# Editing a nanobody against P46559

The target is the protein with UniProt accession P46559, and the binder is a nanobody (VHH) of 125 residues.

Target sequence: MTAIEKFFTEKSPDSEQVLLKVIELGIDFLGGEWKNVDKSQVNVSRVHGGQSNHMFHVTSSTSATPYLLRIHRQPPSQVFTDTVNLAIFSERGLGPKLYGFFEGGRMEEFLPSKTFDVNDVLVPENSRKIGAIFPLYHSINVPVSKSRRCVHLMREWLNGYESLGGGDYEILPTTVNYSDHPKSVSIKDLNHEIDNFEKWSTEIFEHTLVFSHNDLASTNILELNSTKELVLIDWEFGTYNWRGFDLAMHLSETAIDYRVPFPPGIKMNGDLIDNPPNIQIFCEAYVEADKKLKNRSPSDPTAEVKALIQECQFFWPLTNLFWALSAMKHSLLKFENGVDLDVQARDRLAVYFHLKPRSQKIYEELSKK

Starting nanobody: QVQLQESGGGLVQPGGSLRLSCAASGFTFSSYAMSWVRQAPGEGREWVSSISGEGGSTYYADSVKGRFTIARDNVKNTLYLLMDSLKSDDTAVYYCAREYTIEYGRGKYYTFDYWGQGTQVTVSS

Modelled complex:
């Protein structure tokens, strides 16, 4: 725990030390607006929802610009990626403005908004809106590696799991009732699964490479109070990837409830896993917005939507394998009373193997061309 | 230093009632959601109930819903669990825990960063 993290977690937000510190930060990064602010005019409120950060909403009774203060807890590599992506989207007007970055934290625009929950993403009109905004974010040229894809992080997690003493993993699902999966998998088996999907994806979908969010759960979607426009946040997993993975990740989240109390802190809805209710509306909105953004005439809009649905279905199991590997590694690092990451890994592995045959059939069909 | 101290446990007959208390100190109590978690002999920990920092939202495990009531007094910095219609299955050590949000991978997870020492509740048959 860094000194600045200790400062903001061990002191009350209304303490004189915190009030003076946030005025100092305001002066340093926002300038003269904050120079005339007295500590009696400042409010600091803790904001829930940040997993890798302690977050505070800093306001005053003056005209000084309010800001969201993030005090980092995440590994340095994730802080770097998230900061680079935030700076790019800030400059493009596609996310919160970045006001300042310093060792251990950052300052950004607070967006008066509603954060989506799992129920909001099931509403058909909201699915249409979400589908319509993806092409804009996918059109951005970000100067980072185009070769790493989601599989790079998956391999890092699997290697980390092995390095922490992990071995063969039993697939004992808790919140789903599938039985069409192996009883257990080895690290070698999981490496083969990653390699096969990478091969399939590269052979068929390389032309779909875009800068992707890769983590579009409901809590990463803000609806602005003023305009009702949607803003995507928390780009820490942002990288170039096949667009179908990014879209499938969002769609798979409609089947997963993270607000279930611990233990286990996660529940998968088996009724939604095979057939997400809004995939048609979502993909129609994506195709329409992409065509408008690129000023292209549709060759056959119905065929393009059908192809995009198939693309999402192909990547669907890979999104579950992705988070299963993360949960496997982090289960060996978890705090004594943390979330039951083994339940998450087991359920997601069961879903992966259940859905994989469909992805294999799609690959075989498309590779015959 | 964050401290949580439970009290109010004891021996009770089936169908009886108890009120547990948890005194909190060393942090801004009203800023944190709080939970009760129990552990029966030889079993894992079982979440019982949670309450939001301001007390507006309450949540219960199915096994206790309708029988237990969680409450808090943000002036006294105290968390409560009112347990009615007690059953032998409710026999456990009951812990007061402070909720903390941790994100692993893509999801947001709630965990407990500080725990009390626990108070024993025994429902004798």
């Amino acid at each position: 725990m860094t000194a600045i993290e200790k400062f903001f977690t061990e002191k009350s937000p209304d303490s004189e030390q915190v009030l003076l510190k946030v005025i100092e930060l305001g002066i340093d990064f926002l300038g003269g607006e904050w120079k005339n602010v007295d500590k009696s005019q400042v409010n600091v409120s803790r904001v829930h929802g940040g997993q890798s950060n302690h977050m505070f909403h800093v306001t005053s009774s003056t005209s000084a610009t309010p800001y969201l203060l993030r005090i980092h807890r995440q590994p340095p590599s994730q802080v770097f990626t998230d900061t680079v992506n935030l700076a790019i989207f800030s400059e493009r007007g596609l996310g919160p403005k970045l006001y300042g970055f310093f060792e251990g934290g950052r300052m950004e625009e607070f967006l008066p908004s509603k954060t989506f929950d799992v129920n909001d993403v099931l509403v058909p009109e909201n699915s249409r809106k979400i589908g319509a905004i993806f092409p804009l974010y996918h059109s951005i040229n970000v100067p980072v590696s185009k070769s790493r894809r989601c599989v790079h992080l998956m391999r890092e997690w699997l290697n980390g799991y092995e390095s922490l003493g992990g071995g063969d993993y039993e697939i004992l699902p808790t919140t789903v009732n599938y039985s069409d999966h192996p009883k257990s998998v080895s690290i070698k088996d999981l490496n083969h699964e990653i390699d096969n999907f990478e091969k399939w994806s590269t052979e068929i979908f390389e032309h779909t490479l875009v800068f992707s969010h890769n983590d579009l759960a409901s809590t990463n979607i803000l609806e602005l109070n003023s305009t009702k426009e949607l803003v995507l946040i928390d780009w820490e997993f942002g990288t170039y990837n096949w667009r179908g993975f990014d879209l499938a990740m969002h769609l798979s989240e409609t089947a997963i409830d993270y607000r279930v109390p611990f233990p286990p802190g996660i529940k998968m809805n088996g009724d939604l896993i095979d057939n997400p209710p809004n995939i048609q509306i979502f993909c129609e909105a994506y195709v329409e917005a992409d065509k408008k953004l690129k000023n292209r005439s549709p060759s056959d809009p119905t065929a393009e939507v059908k192809a995009l649905i198939q693309e999402c279905q192909f990547f669907w199991p890979l999104t579950n394998l992705f988070w299963a590997l993360s949960a496997m590694k982090h289960s060996l690092l978890k705090f004594e009373n943390g979330v039951d990451l083994d339940v998450q890994a087991r359920d997601r592995l069961a879903v992966y193997f259940h859905l994989k045959p469909r992805s294999q059939k799609i690959y075989e069909e498309l590779s015959k061309k | 230093q964050v401290q949580l101290q439970e009290s109010g446990g004891g021996l009770v007959q089936p169908g009886g009632s108890l009120r547990l208390s948890c005194a909190a100190s060393g942090f801004t109590f009203s800023s944190y959601a709080m939970s009760w978690v129990r552990q029966a002999p030889g079993e894992g920990r079982e979440w019982v109930s949670s309450i939001s920092g301001e007390g507006g939202s309450t949540y219960y495990a199915d096994s206790v819903k309708g029988r237990f009531t969680i409450a808090r007094d943000n002036v006294k910095n105290t968390l409560y669990l009112l347990m009615d219609s007690l059953k032998s299955d409710d026999t456990a050590v009951y812990y007061c825990a402070r909720e903390y949000t941790i994100e692993y991978g893509r999801g947001k997870y709630y965990t407990f960063d500080y725990w009390g020492q626990g108070t024993q509740v025994t429902v004798s048959s």

The site on the target combines strands and loops. It includes the stretch S45, R46, V47 and H48, the hydrophobic residues F110, L111 and L222, and polar residues around K114. One loop runs from D257 and R259 through P261 and F262, and another carries N337 and G338.

All structures and changes in binding described here are computed predictions, not laboratory observations. Each mutant is made from, and compared with, the current lead, which at first is the starting nanobody. Numbering is sequential along each chain and follows no antibody scheme.

## Y32E + T101Y + K108L

Y32E puts an acid in CDR1, while T101Y and K108L make CDR3 more hydrophobic. The starting nanobody has no reliable placement on the target, so the old contacts are unknown.

No change is predicted: the mutant fares just as poorly and is set aside. It also lacks a dependable pose.

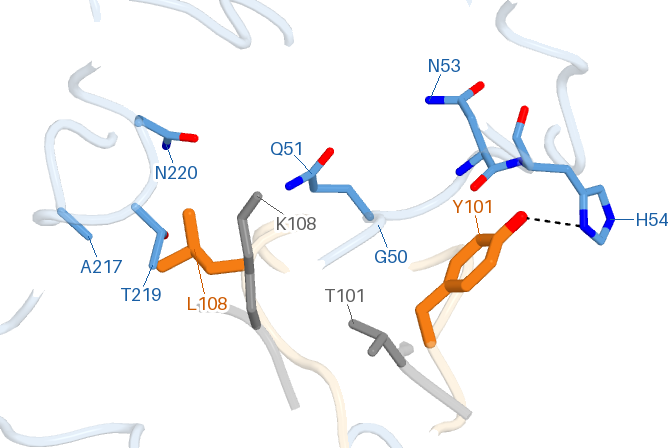
T101Y and K108L, with old side chains in gray and new ones in orange, near target residues Q51, N53, H54 and T219 in blue. In every panel, a dashed line is a polar contact in that particular model; the text follows the consensus of the predictions, so the two can differ.

## K108T + Y110D + T111K

Within CDR3, K108T and T111K move a positive charge along the loop, and Y110D trades a ring for an acid. The old residues have no assignable contacts.

The result is a predicted gain, and this mutant becomes the current lead. Its pose remains uncertain, so contacts cannot explain the improvement.

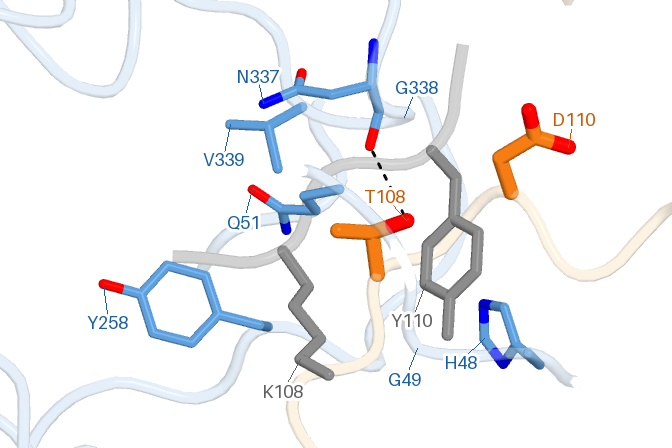
K108T and Y110D near target residues H48, Y258, N337 and G338.

## S50V

S50V replaces a small polar CDR2 residue, whose contacts are unknown, with a branched hydrophobic one.

The edit is expected to hurt, though with some doubt, and is not kept. No trustworthy pose is available to suggest why.

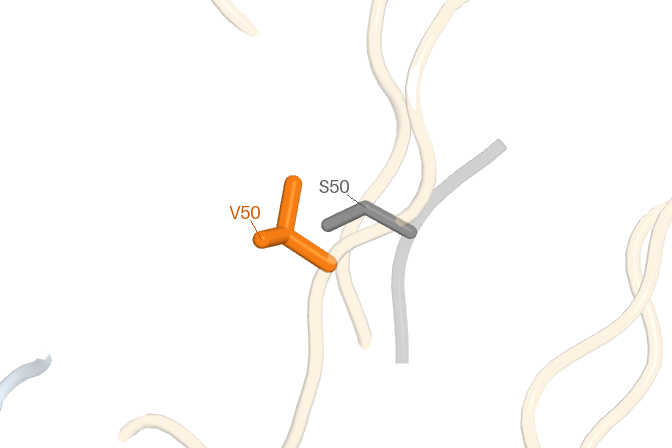
S50V, with no target residue near enough to draw.

## Y109W + D110E + K111T

Y109W enlarges a CDR3 ring, D110E lengthens the neighbouring acid, and K111T restores the original threonine. None of the old residues has a known partner.

A loss is predicted, and the current lead stays. With neither design reliably placed, the cause is unclear.

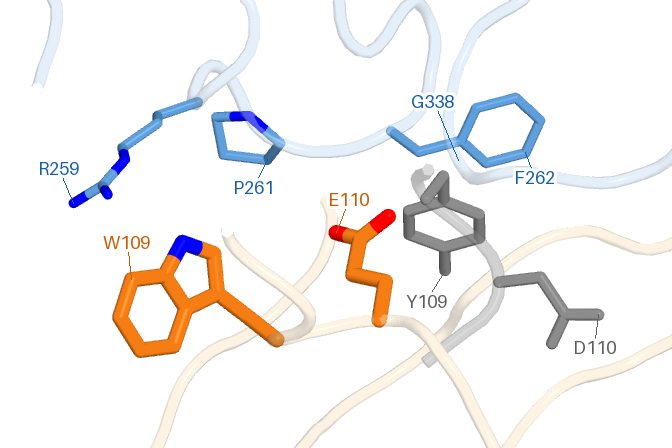
Y109W and D110E near target residues R259, P261, F262 and G338, with the old binder overlaid on the new pose.

## G56K + D110R

G56K adds a positive charge to CDR2, and D110R reverses a negative one in CDR3. What the glycine and aspartate touch is unresolved.

Predicted binding is about the same, so neither edit is carried forward. Contacts can nevertheless be read. Binder K56 hydrogen-bonds to the backbone of target D14. Binder R110 lies against target H48, Y258 and G338 and hydrogen-bonds to the backbones of Y258 and N337. Plausible contacts alone do not guarantee a better design.

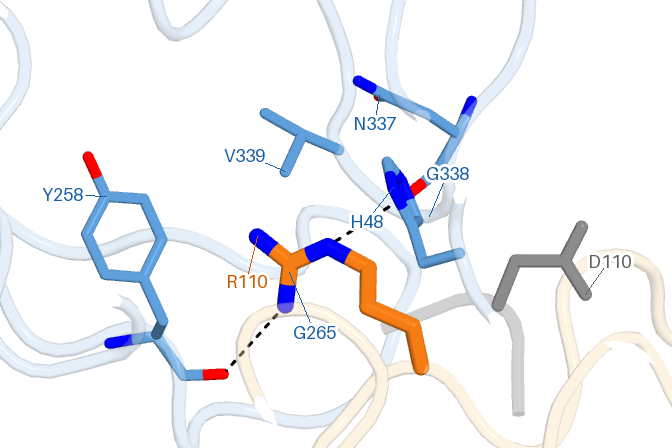
D110R near target residues H48, Y258, N337 and G338.

## S50V + Y109F

Here S50V is paired with Y109F, which removes the hydroxyl from a CDR3 ring. The old contacts are again unknown.

Together the edits are expected to hurt, and they are dropped. The pose is too uncertain to supply a reason.

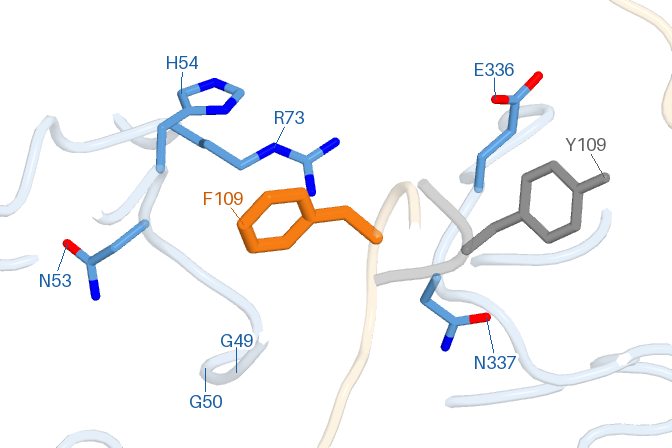
Y109F near target residues N53, H54, E336 and N337, with the old binder overlaid on the new pose.

## S57Y + Y100T + Y109F + D110K

S57Y adds a ring to CDR2. In CDR3, Y100T removes a ring, Y109F removes a hydroxyl, and D110K reverses a charge. The replaced residues have no established contacts.

The predicted gain is large, and the mutant becomes the current lead. Binder Y57 hydrogen-bonds to target K114 and D120 and rests against K114, D117 and N119. Binder F109 meets target H48, N337 and G338, whereas T100 only grazes target R46 and K110 only grazes target R259.

Tyrosine reaches farther than serine while keeping a hydroxyl, which may suit the polar patch around target K114. Because the edits arrive together, however, none can take the credit alone.

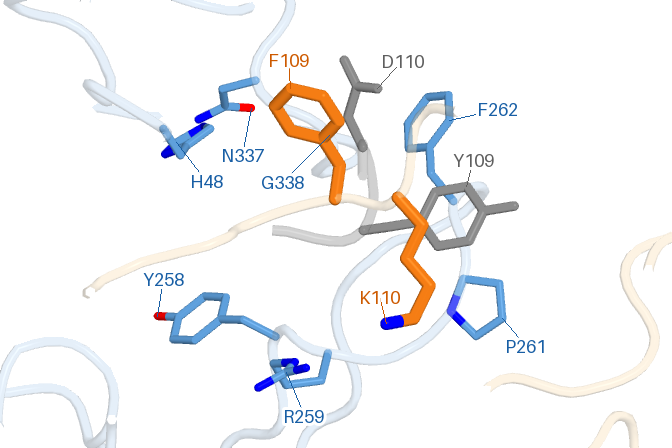
Y109F and D110K near target residues H48, R259, N337 and G338.

## E54S + E99S

E54S in CDR2 and E99S in CDR3 remove two acids, neither in lasting contact with the target.

The prediction is a probable loss, so the current lead stands. The serines make no stable contacts either, but the pose shifts. Binder F109 leaves target N337 and G338 for R259, and binder K110 settles against target G338. Any effect is presumably indirect, perhaps through loop shape or overall charge.

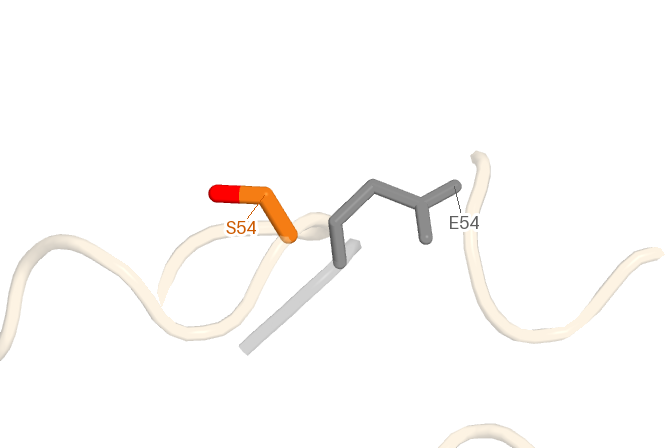
E54S, with no target residue within drawing range.

## E54S + E99S + K110E

E54S and E99S again replace the two unengaged acids, while K110E reverses the charge of a residue that brushes target R259.

Little change is predicted, and the mutant is not adopted. Binder E110 just reaches target S45 in a shifted pose. In the framework, W47 moves from target P261 to H48, and the R45 backbone hydrogen-bonds to target S12. Binder Y57 exchanges target D117 and D120 for R259. A positive charge at position 110 seems dispensable in this background.

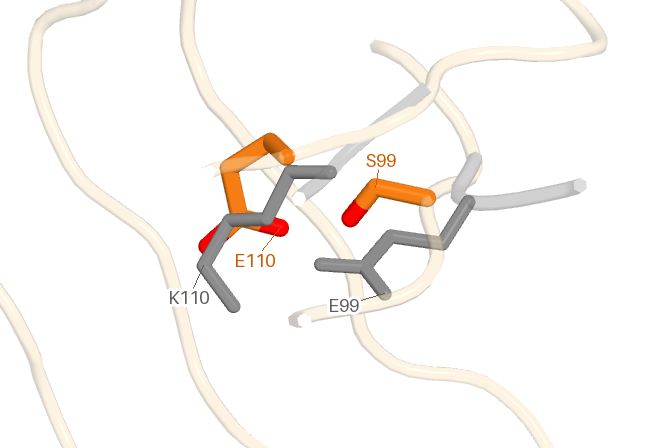
K110E and E99S, with the old binder overlaid on the new pose and no target residue close enough to show.

## S50V + E99S + T100Y + K111Q

S50V and E99S alter residues with no persistent target contact. T100Y restores tyrosine where threonine skims target R46, and K111Q neutralizes a lysine that lightly touches target E336.

This combination is expected to help, and it becomes the current lead. Binder Y100 both lies against target R46 and hydrogen-bonds to it, while V50, S99 and Q111 have no regular partners. As the pose shifts, binder Y57 leaves target D117 and D120, contacts D257 and R259, and hydrogen-bonds to D257. Binder R106 loses a salt bridge to target D215.

A tyrosine offers arginine a broad, flat surface, so Y100 plausibly contributes, although it is not tested alone. S50V, a probable predicted loss by itself earlier, is carried along with the group.

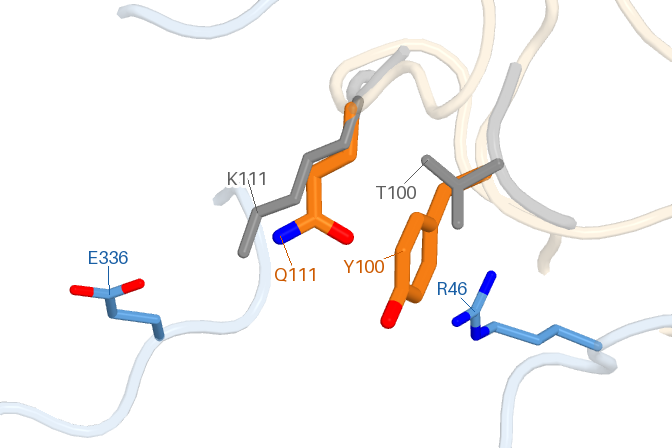
T100Y and K111Q with target residues R46 and E336.

## T101V

T101V swaps a hydroxyl for a methyl group on a CDR3 residue that sits against target R46 and V47.

The edit is predicted to be neutral, so threonine stays. Valine keeps both contacts and adds target H48. Elsewhere, binder Y57 regains target D117, the R106 backbone hydrogen-bonds to target H48, and K110 bonds to the backbone of target V260. The shared branched shape probably matters more here than the hydroxyl.

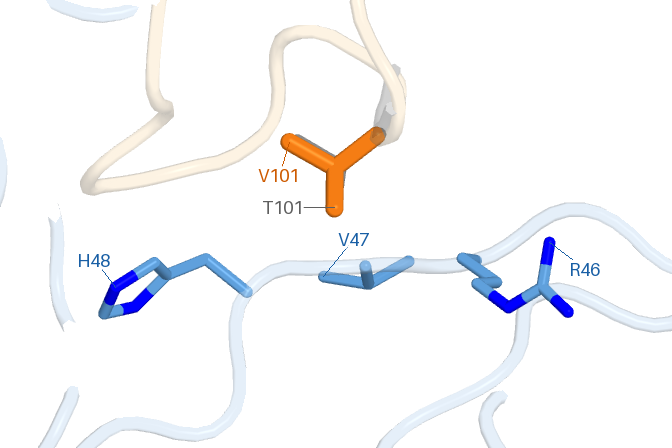
T101V beside target residues R46, V47 and H48.

## G56K + K110R

G56K replaces a glycine that has no consistent target contact. K110R replaces a lysine that now hydrogen-bonds to the backbone of target Y258 and nestles among P261, F262, G265 and G338.

The pair brings a predicted loss and is discarded. Binder K56 forms a salt bridge with target D120 but also presses against the like-charged target K114. Binder R110 hydrogen-bonds to the target backbone at V260, P261 and F262, giving up Y258, G265 and G338. Binder Y57 swings from target D257 and R259 back to D117 and D120.

Charge repulsion or the rearrangement could be responsible. The same two residues were neutral in an earlier, poorer lead, so the cost seems to depend on context.

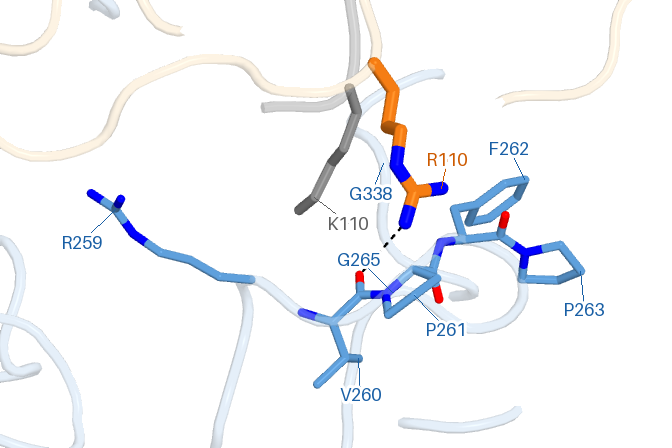
K110R near target residues V260, P261, F262 and G338.

## Y57D + R106F

Y57D puts a short acid in place of the tyrosine that hydrogen-bonds to target D257 and leans on D257 and R259. R106F replaces a CDR3 arginine lying along target H48 and Y258.

A large loss is predicted, and the current lead is retained. The mutant can no longer be placed reliably. Aspartate may forfeit the ring's packing and repel target D257, while phenylalanine lacks arginine's charge and flexible reach. Either edit, or both, could be the cause.

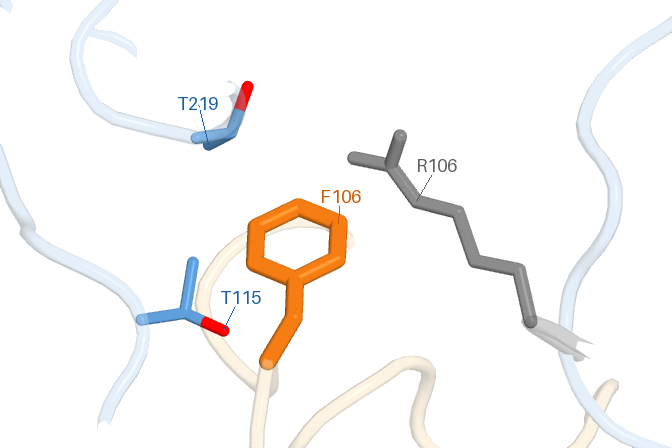
R106F near target residues T115 and T219, with the old binder overlaid on the new pose.

## Y114H

Y114H places a smaller ring at the end of CDR3, where tyrosine makes only glancing contact with target D14.

The edit is expected neither to help nor to hurt, and it is not kept. Histidine finds no steady partner. Binder Y57 trades packing against target D257 for D117, K110 trades target F262 for V260, and R106 loses target Y258. Position 114 appears peripheral.

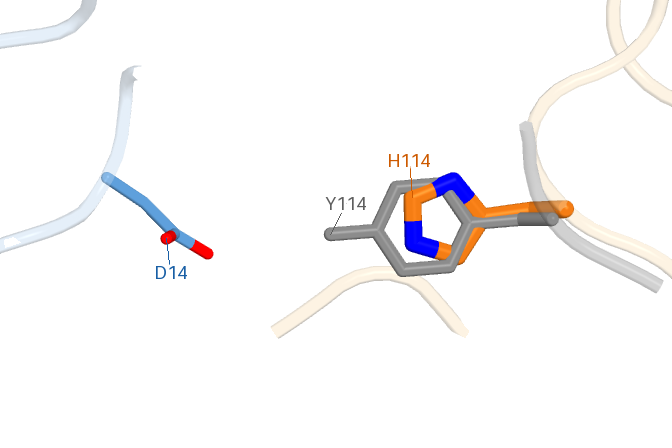
Y114H with target residue D14.

## The final design

The best design is the lead produced by S50V + E99S + T100Y + K111Q. Relative to the start it carries S50V + S57Y + E99S + K108T + Y109F + Y110K + T111Q. The overall predicted gain is large, and the interface is modelled with moderate confidence.

Final sequence: QVQLQESGGGLVQPGGSLRLSCAASGFTFSSYAMSWVRQAPGEGREWVSVISGEGGYTYYADSVKGRFTIARDNVKNTLYLLMDSLKSDDTAVYYCARSYTIEYGRGTFKQFDYWGQGTQVTVSS

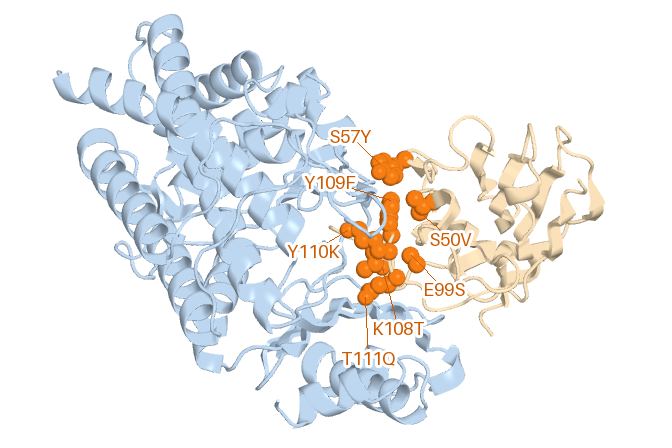
The final complex, with the target in pale blue, the binder in pale orange and side chains that differ from the start as orange spheres.

## What the target wants from a binder

The predictions favor tyrosines that combine packing with hydrogen bonding: binder Y57 at target D257 and R259, and binder Y100 at target R46. That arginine also forms a salt bridge with binder D113 and touches position 101, where a small branched threonine or valine serves about equally.

Unedited binder residues supply much of the rest, though their importance is untested. I102 and Y104 cover the hydrophobic surface around target V47 and F110, W47 and Y59 meet target P261, and Y32 hydrogen-bonds to target S45.

Along the target loop from Y258 to G265, the favored design presents R106, F109 and K110, a ring flanked by long, flexible side chains, although none is tested alone. The predictions argue most strongly against Y57D + R106F, and also against G56K + K110R once this interface has formed.